# Nanobody variants against a bacterial DUF433 domain-containing protein

Our target is a bacterial DUF433 domain-containing protein: MSRPPRILRKPGVCGGDACVRGTRIPVWTLVRMRQLGVPEAEILRSYPSLRAADLAHAWTYAEAHREQIEQAIRENEEDE

Our starting nanobody, numbered sequentially along its chain, is: QVQLQESGGGLVQPGGSLRLSCAASGFIFKFRDMYWVRQAPEKGLEWVSTIKQLSGKTLYKDSVKGRFTVSRDNAKNTLYLQMNSLKPEDAAQYYCATEGMNDDESDYRGQGTQVTVSS

The two are predicted to dock like this:
Amino acid sequence: MSRPPRILRKPGVCGGDACVRGTRIPVWTLVRMRQLGVPEAEILRSYPSLRAADLAHAWTYAEAHREQIEQAIRENEEDE
Amino acid sequence: QVQLQESGGGLVQPGGSLRLSCAASGFIFKFRDMYWVRQAPEKGLEWVSTIKQLSGKTLYKDSVKGRFTVSRDNAKNTLYLQMNSLKPEDAAQYYCATEGMNDDESDYRGQGTQVTVSS
């Protein structure tokens, strides 16, 4: 039986945002960290359960779903 | 390693004010939603207020709206709760908290700070 995808989007999990499997860490948050210049090493230190492979999957997902991720970032910054 | 340490509790009269602080370390504070919970004797934990990452959007339990203000200083890695017009029912141990990031991980809380309201 195949494993679930590394990046998941389920209703009721992370508000419906795509997250790293087994976590509540949204892809959009990781993308925003990267945009603001947070190095990958610092991201991994901040989330000890993440591996470099998880970040790589997150980046691949974001490139494939660019509009979805950009919209999530806007919604979380525009609700100020 | 996530560390949270609350301070600022004390004894006040009804109608008084207190400002709670929470020093945070071990994570990128700016990118974590933070919240306050409280526990009165022989009661369960009660959510009080949340402040979201980045935008800093705030949410409040209905009974504290207009009296309590949650805020954060991302440069100092510090969460605040300004409590005004305190009532006896606000007396509790107050905890600063953040969500666990794994599905099977419990939320993190500090040791708490006691707020006592007495006439």
């Amino acid at each position: 039986m195949s494993r679930p995808p590394r990046i998941l989007r389920k209703p009721g999990v992370c508000g419906g945002d795509a997250c790293v499997r087994g976590t509540r860490i949204p892809v959009w948050t990781l993308v925003r960290m990267r945009q603001l210049g947070v190095p990958e090493a610092e991201i991994l230190r901040s989330y000890p359960s993440l591996r470099a492979a998880d970040l790589a999957h997150a980046w691949t997902y974001a490139e494939a779903h660019r509009e979805q991720i950009e919209q999530a970032i806007r919604e979380n910054e525009e609700d100020e | 390693q996530v560390q949270l340490q609350e301070s600022g509790g004390g004894l006040v009269q009804p109608g008084g004010s207190l400002r709670l602080s929470c020093a945070a370390s071990g994570f990128i504070f700016k990118f974590r939603d933070m919240y306050w919970v409280r526990q009165a004797p022989e009661k369960g934990l009660e959510w009080v207020s949340t402040i979201k990452q980045l935008s800093g959007k705030t949410l409040y339990k209905d009974s504290v709206k207009g009296r309590f203000t949650v805020s954060r200083d991302n440069a100092k890695n510090t969460l605040y709760l300004q409590m005004n017009s305190l009532k006896p029912e606000d007396a509790a141990q107050y905890y600063c908290a953040t969500e666990g990031m794994n599905d099977d991980e419990s939320d993190y809380r500090g040791q708490g700070t006691q707020v006592t309201v007495s006439s």

All structures and binding changes here are computed predictions, not measurements.

## M101V

We begin in CDR3 with M101V. The methionine rests against target I25 and Y47, and its backbone hydrogen-bonds to that of target R24. Predicted binding is unchanged, so the starting design remains our template, the best design so far. Valine keeps these contacts, suggesting that a smaller side chain suffices.

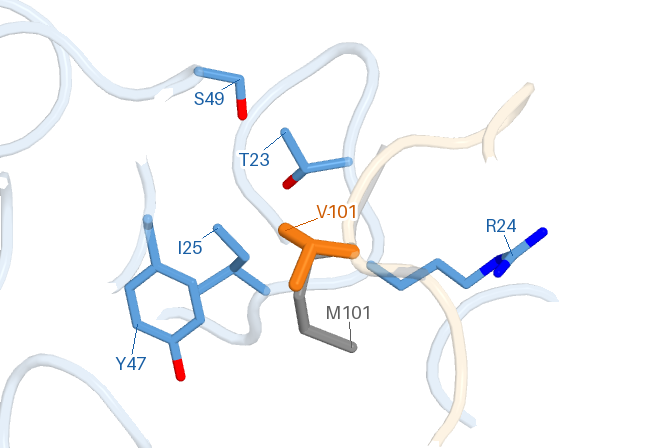
M101V near target R24, I25 and Y47, with the old side chain gray, the new one orange and target residues blue. In every panel, a dashed line is a polar contact in that particular model; a bond that most other predictions lack is treated as absent in the text.

## F31L, S55K and E99Q

Before these mutations, binder F31 lies against target T29, R32 and M33, S55 meets target E80, and E99 grazes target R24. The calculation disfavors the variant. It cannot be placed reliably, so contacts offer no explanation.

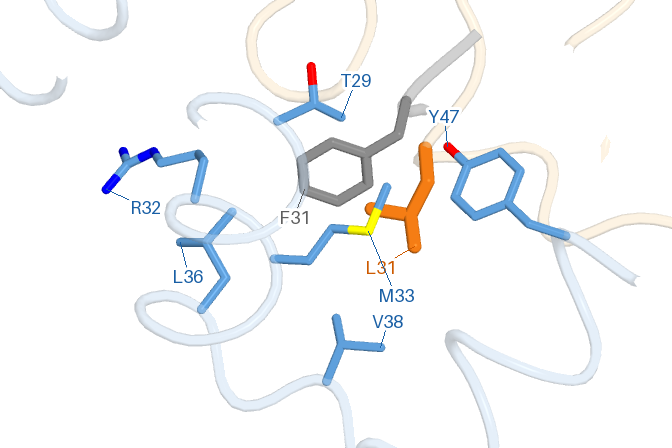
F31L near target T29, R32 and M33.

## M101Q and N102D

Now we replace M101, beside target I25 and Y47, and N102, which hydrogen-bonds to target S49. Predicted affinity holds steady, and the template stays. Those contacts survive, and an added backbone bond from D102 to target R24 brings no evident benefit.

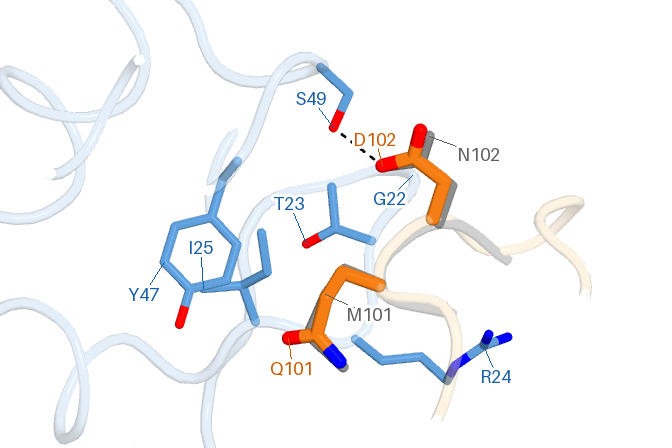
M101Q and N102D near target R24, Y47 and S49.

## F31Y, T58K and M101Q

Here F31, against target T29, R32 and M33, gains a hydroxyl. T58 has no lasting contact, and M101 touches target I25 and Y47. Predicted binding is improved, and all three mutations enter the template.

The nanobody shifts. Y31 meets target M33, V38 and S46 and hydrogen-bonds to E42, while K58 stays free and Q101 lacks the I25 contact. Binder K30 gains a salt bridge to target E42, K52 bonds to target N76, and Q53 switches from target T29 to Y47. The hydroxyl plausibly drives this, though the variant does not isolate it.

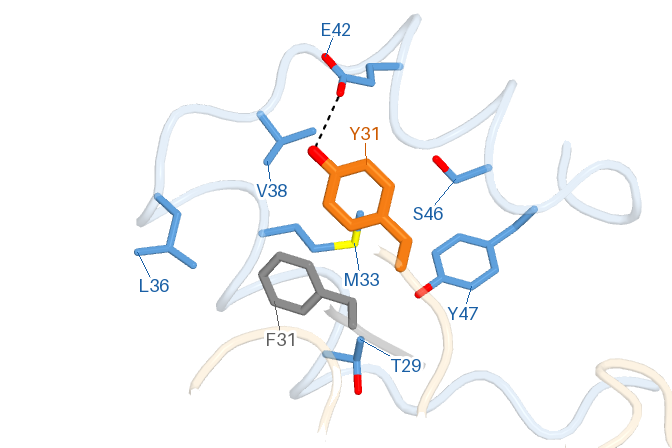
F31Y near target M33, V38, E42 and S46.

## I28V and L54V

Next we shorten I28, which touches target R45 and S46, and L54, which nestles against target R32, M33 and L36. Predicted affinity decreases sharply. V28 loses R45, and V54 loses M33 while picking up target E77. Poorer hydrophobic packing at 54 may be responsible, but the two effects are entangled.

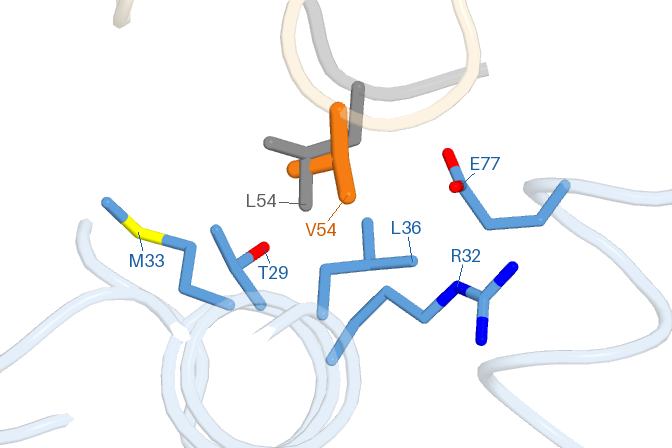
L54V near target R32, M33 and L36.

## K52G and G100N

In the template, K52 hydrogen-bonds to target N76, and the G100 backbone to target R24. Replacing both ranks far worse, with no dependable binding geometry. Glycine cannot supply lysine's side-chain bond, and asparagine may crowd CDR3, but either explanation is conjecture.

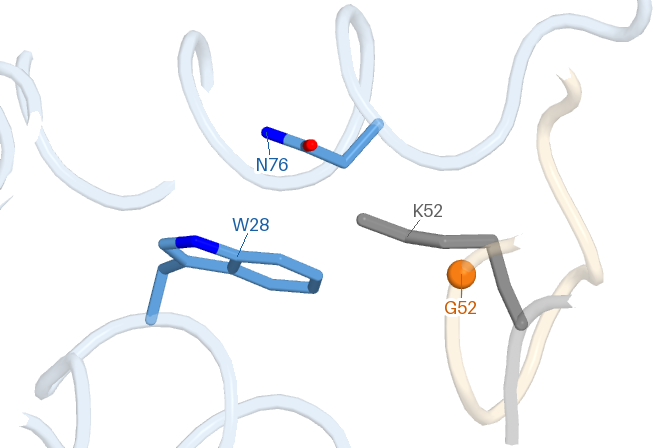
K52G near target W28 and N76.

## Q53D, G100S and N102D

Binder Q53, G100 and N102 hydrogen-bond to target Y47, R24 and S49, respectively. Mutating them together greatly reduces predicted binding and leaves the pose uncertain. N102D is tolerated in an earlier variant, which tentatively points to the other mutations or the combined negative charge.

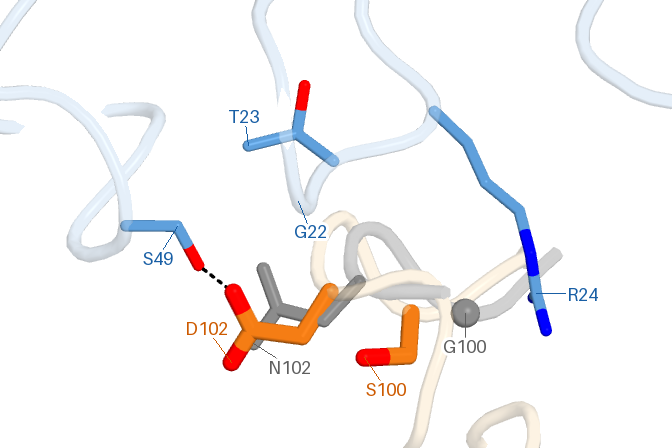
N102D and G100S near target R24 and S49.

## N102Y and D103L

Binder N102 bonds to target S49, while D103 forms a salt bridge with target K10 and backbone bonds with G22 and R24. The calculation strongly disfavors this pair of mutations. The backbone bonds persist, but Y102 merely leans on S49 and L103 cannot pair with K10. The lost polar interactions probably contribute.

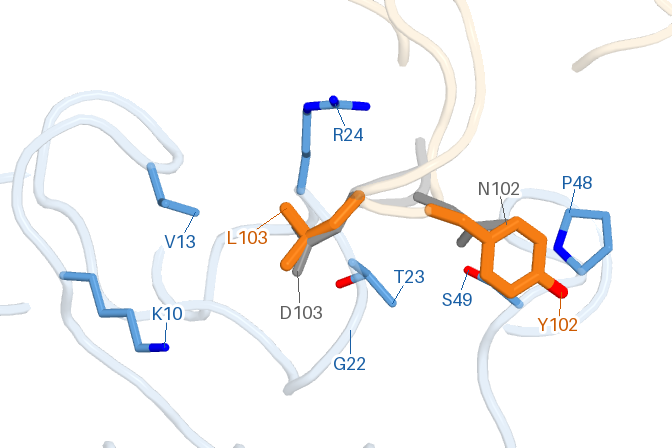
D103L and N102Y near target K10, G22 and S49.

## K52T, N102D and D107E

These mutations alter the hydrogen-bond partners of target N76 and S49, plus binder D107, which pairs with the charge of target R24. Predicted affinity falls steeply, and no trustworthy pose emerges. Threonine may be too short to reach N76, which would fit the K52G variant.

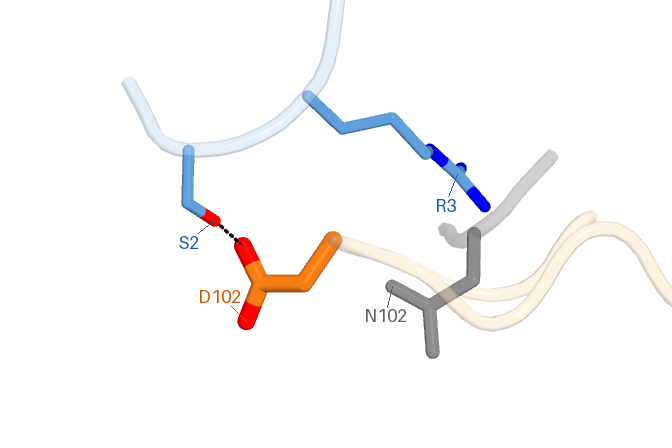
N102D near target S2 and R3, with the old binder overlaid on the new pose.

## E99I, D103G and D107N

Now we neutralize three CDR3 acids: E99 brushes target R24, while D103 and D107 form salt bridges with target K10 and R24. The variant ranks far worse. Its placement is unresolved, but these basic target residues may prefer an acidic loop.

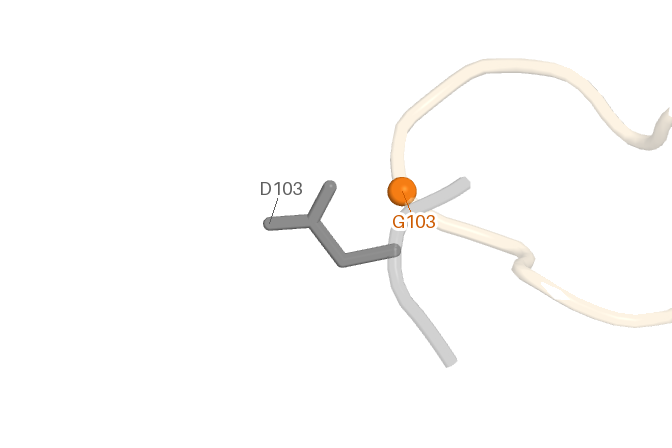
D103G, with the old binder overlaid on the new pose and no target residue close enough to draw.

## Q101M

What about restoring methionine alone? Q101 touches target Y47 and bonds to the target R24 backbone. Predicted binding is reduced, so glutamine stays. Methionine makes the same contacts, leaving the drop unexplained.

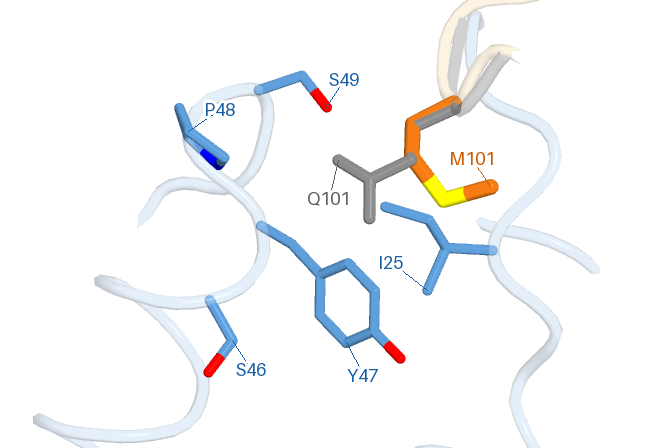
Q101M near target I25 and Y47.

## Y31F and D103I

Here we remove the hydroxyl that bonds to target E42 and the carboxylate that pairs with target K10. Predicted affinity decreases. I103 keeps its backbone bonds, but the pose shifts and F31 returns to target T29, R32 and M33. Binder K30, K52 and Q53 lose their links to target E42, N76 and Y47. This reversal supports the idea that tyrosine sets the orientation.

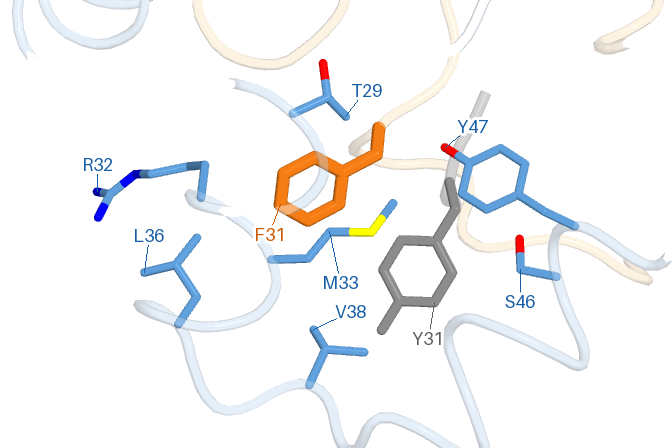
Y31F near target T29, R32 and M33.

## K30L and Q101M

Binder K30 forms a salt bridge with target E42, and Q101 sits against target Y47. The double mutation ranks far worse. M101 keeps its contacts, but L30 disengages, and binder S55 loses its bonds to target E77. Since Q101M alone costs less, the salt bridge likely matters.

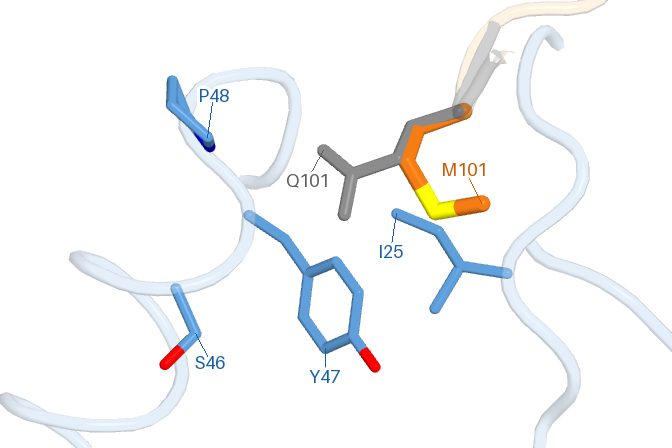
Q101M near target I25, S46 and Y47.

## K57H

In CDR2, K57 hydrogen-bonds to the backbone of target E75 and E78. With histidine, predicted binding is greatly reduced. H57 retains the E78 bond and touches target D79, but loses E75. Lysine's reach and positive charge probably suit the carbonyls at this acidic helix end.

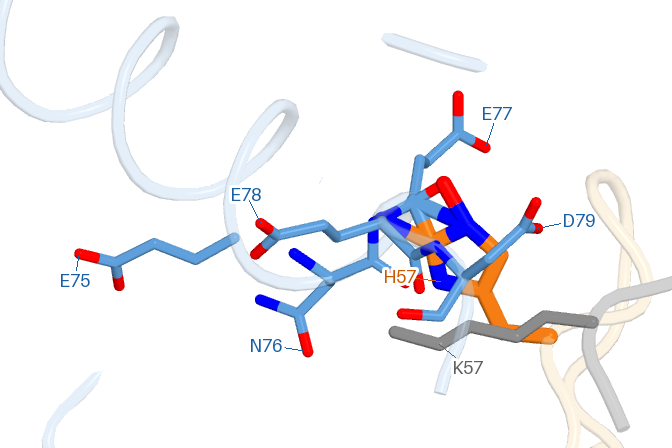
K57H near target E75, E78 and D79.

## L54K

This mutation puts lysine where leucine meets target R32, M33 and L36. The calculation strongly disfavors it and finds no convincing pose. A positive charge is probably unwelcome on a hydrophobic patch beside an arginine.

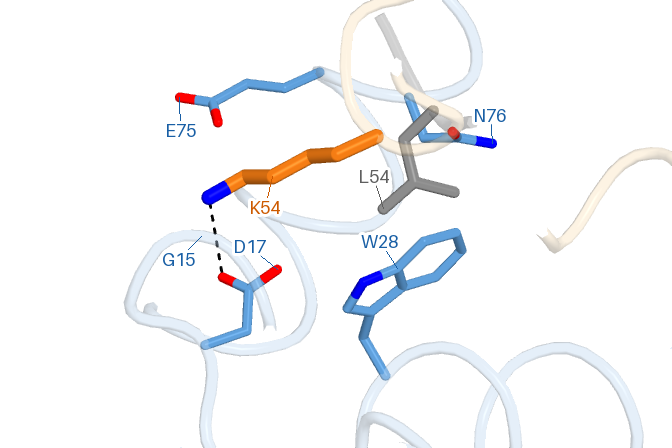
L54K near target D17, W28 and N76, with the old binder overlaid on the new pose.

## I28T

Back in CDR1, I28 lies against target R45 and S46. With threonine, predicted affinity increases, and I28T joins the template. T28 touches only S46, so contacts do not explain the gain. Perhaps a small polar group suits this polar edge.

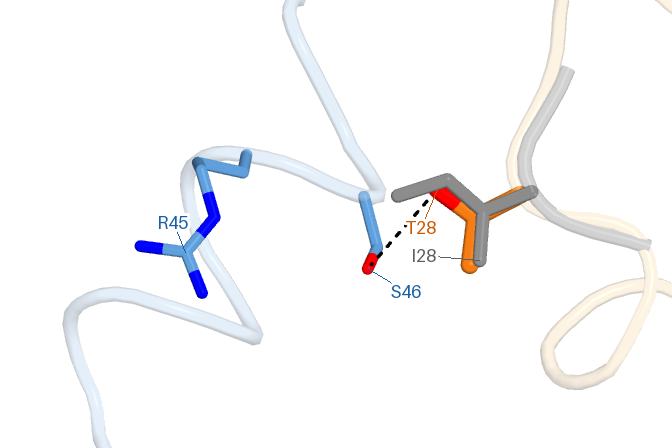
I28T near target R45 and S46.

## K58T

Binder K58 has no persistent target partner, and we return it to threonine. Predicted binding is unchanged, and the template keeps lysine. Threonine finds no partner either, suggesting that T58K is a passenger in the earlier improvement.

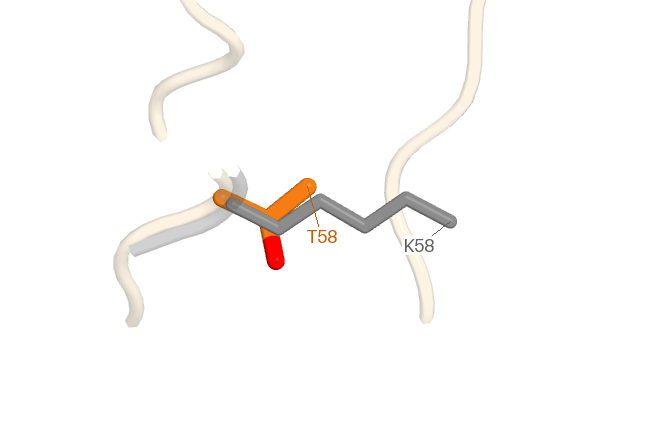
K58T, with no target residue close enough to draw.

## G100S and Q101M

Binder G100 and Q101 both bond through their backbones to target R24, and Q101 touches target Y47. The calculation favors this variant, which becomes the template. The backbone bonds remain, M101 also reaches target I25, and binder D103 regains target T23. Q101M alone is disfavored on an earlier template, so serine may steady the loop in a shape that suits methionine. G100S is never tested alone, however.

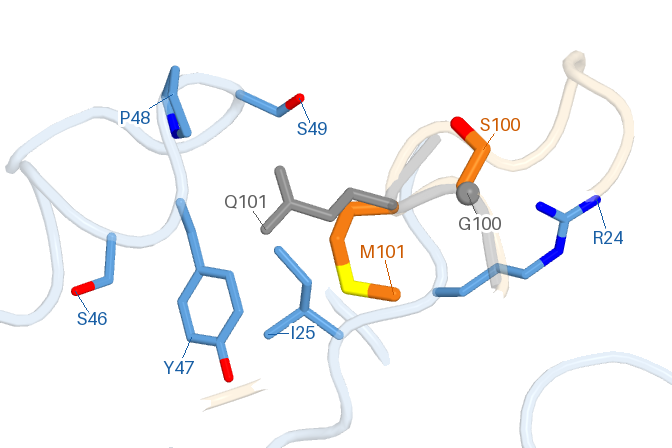
Q101M and G100S near target R24, I25 and Y47.

## What the predictions favor

Our best design carries I28T, F31Y, T58K and G100S, and ranks far better than the start: QVQLQESGGGLVQPGGSLRLSCAASGFTFKYRDMYWVRQAPEKGLEWVSTIKQLSGKKLYKDSVKGRFTVSRDNAKNTLYLQMNSLKPEDAAQYYCATESMNDDESDYRGQGTQVTVSS

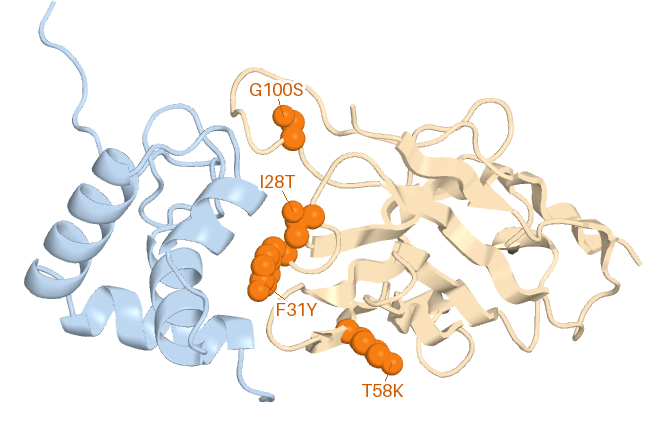
The final complex, with the target pale blue, the binder pale orange and side chains that differ from the start as orange spheres.

So what does this target want? In CDR1, the predictions favor tyrosine at 31 and lysine at 30, both engaging target E42, with threonine at 28. In CDR2, they favor leucine at 54 against target M33 and L36, and lysine at 57 reaching the acidic helix end. Long hydrogen-bonding side chains at 52 and 53 also appear useful, though that evidence comes from combined mutations. Position 58 seems to matter little.

CDR3 holds target G22 and R24 largely through its backbone. There the predictions favor serine at 100 paired with methionine at 101, a small polar partner for target S49 at 102, and probably the loop's acidic residues. They argue against a positive charge at 54, against replacing the interface lysines, and against stripping CDR3 of its polar side chains.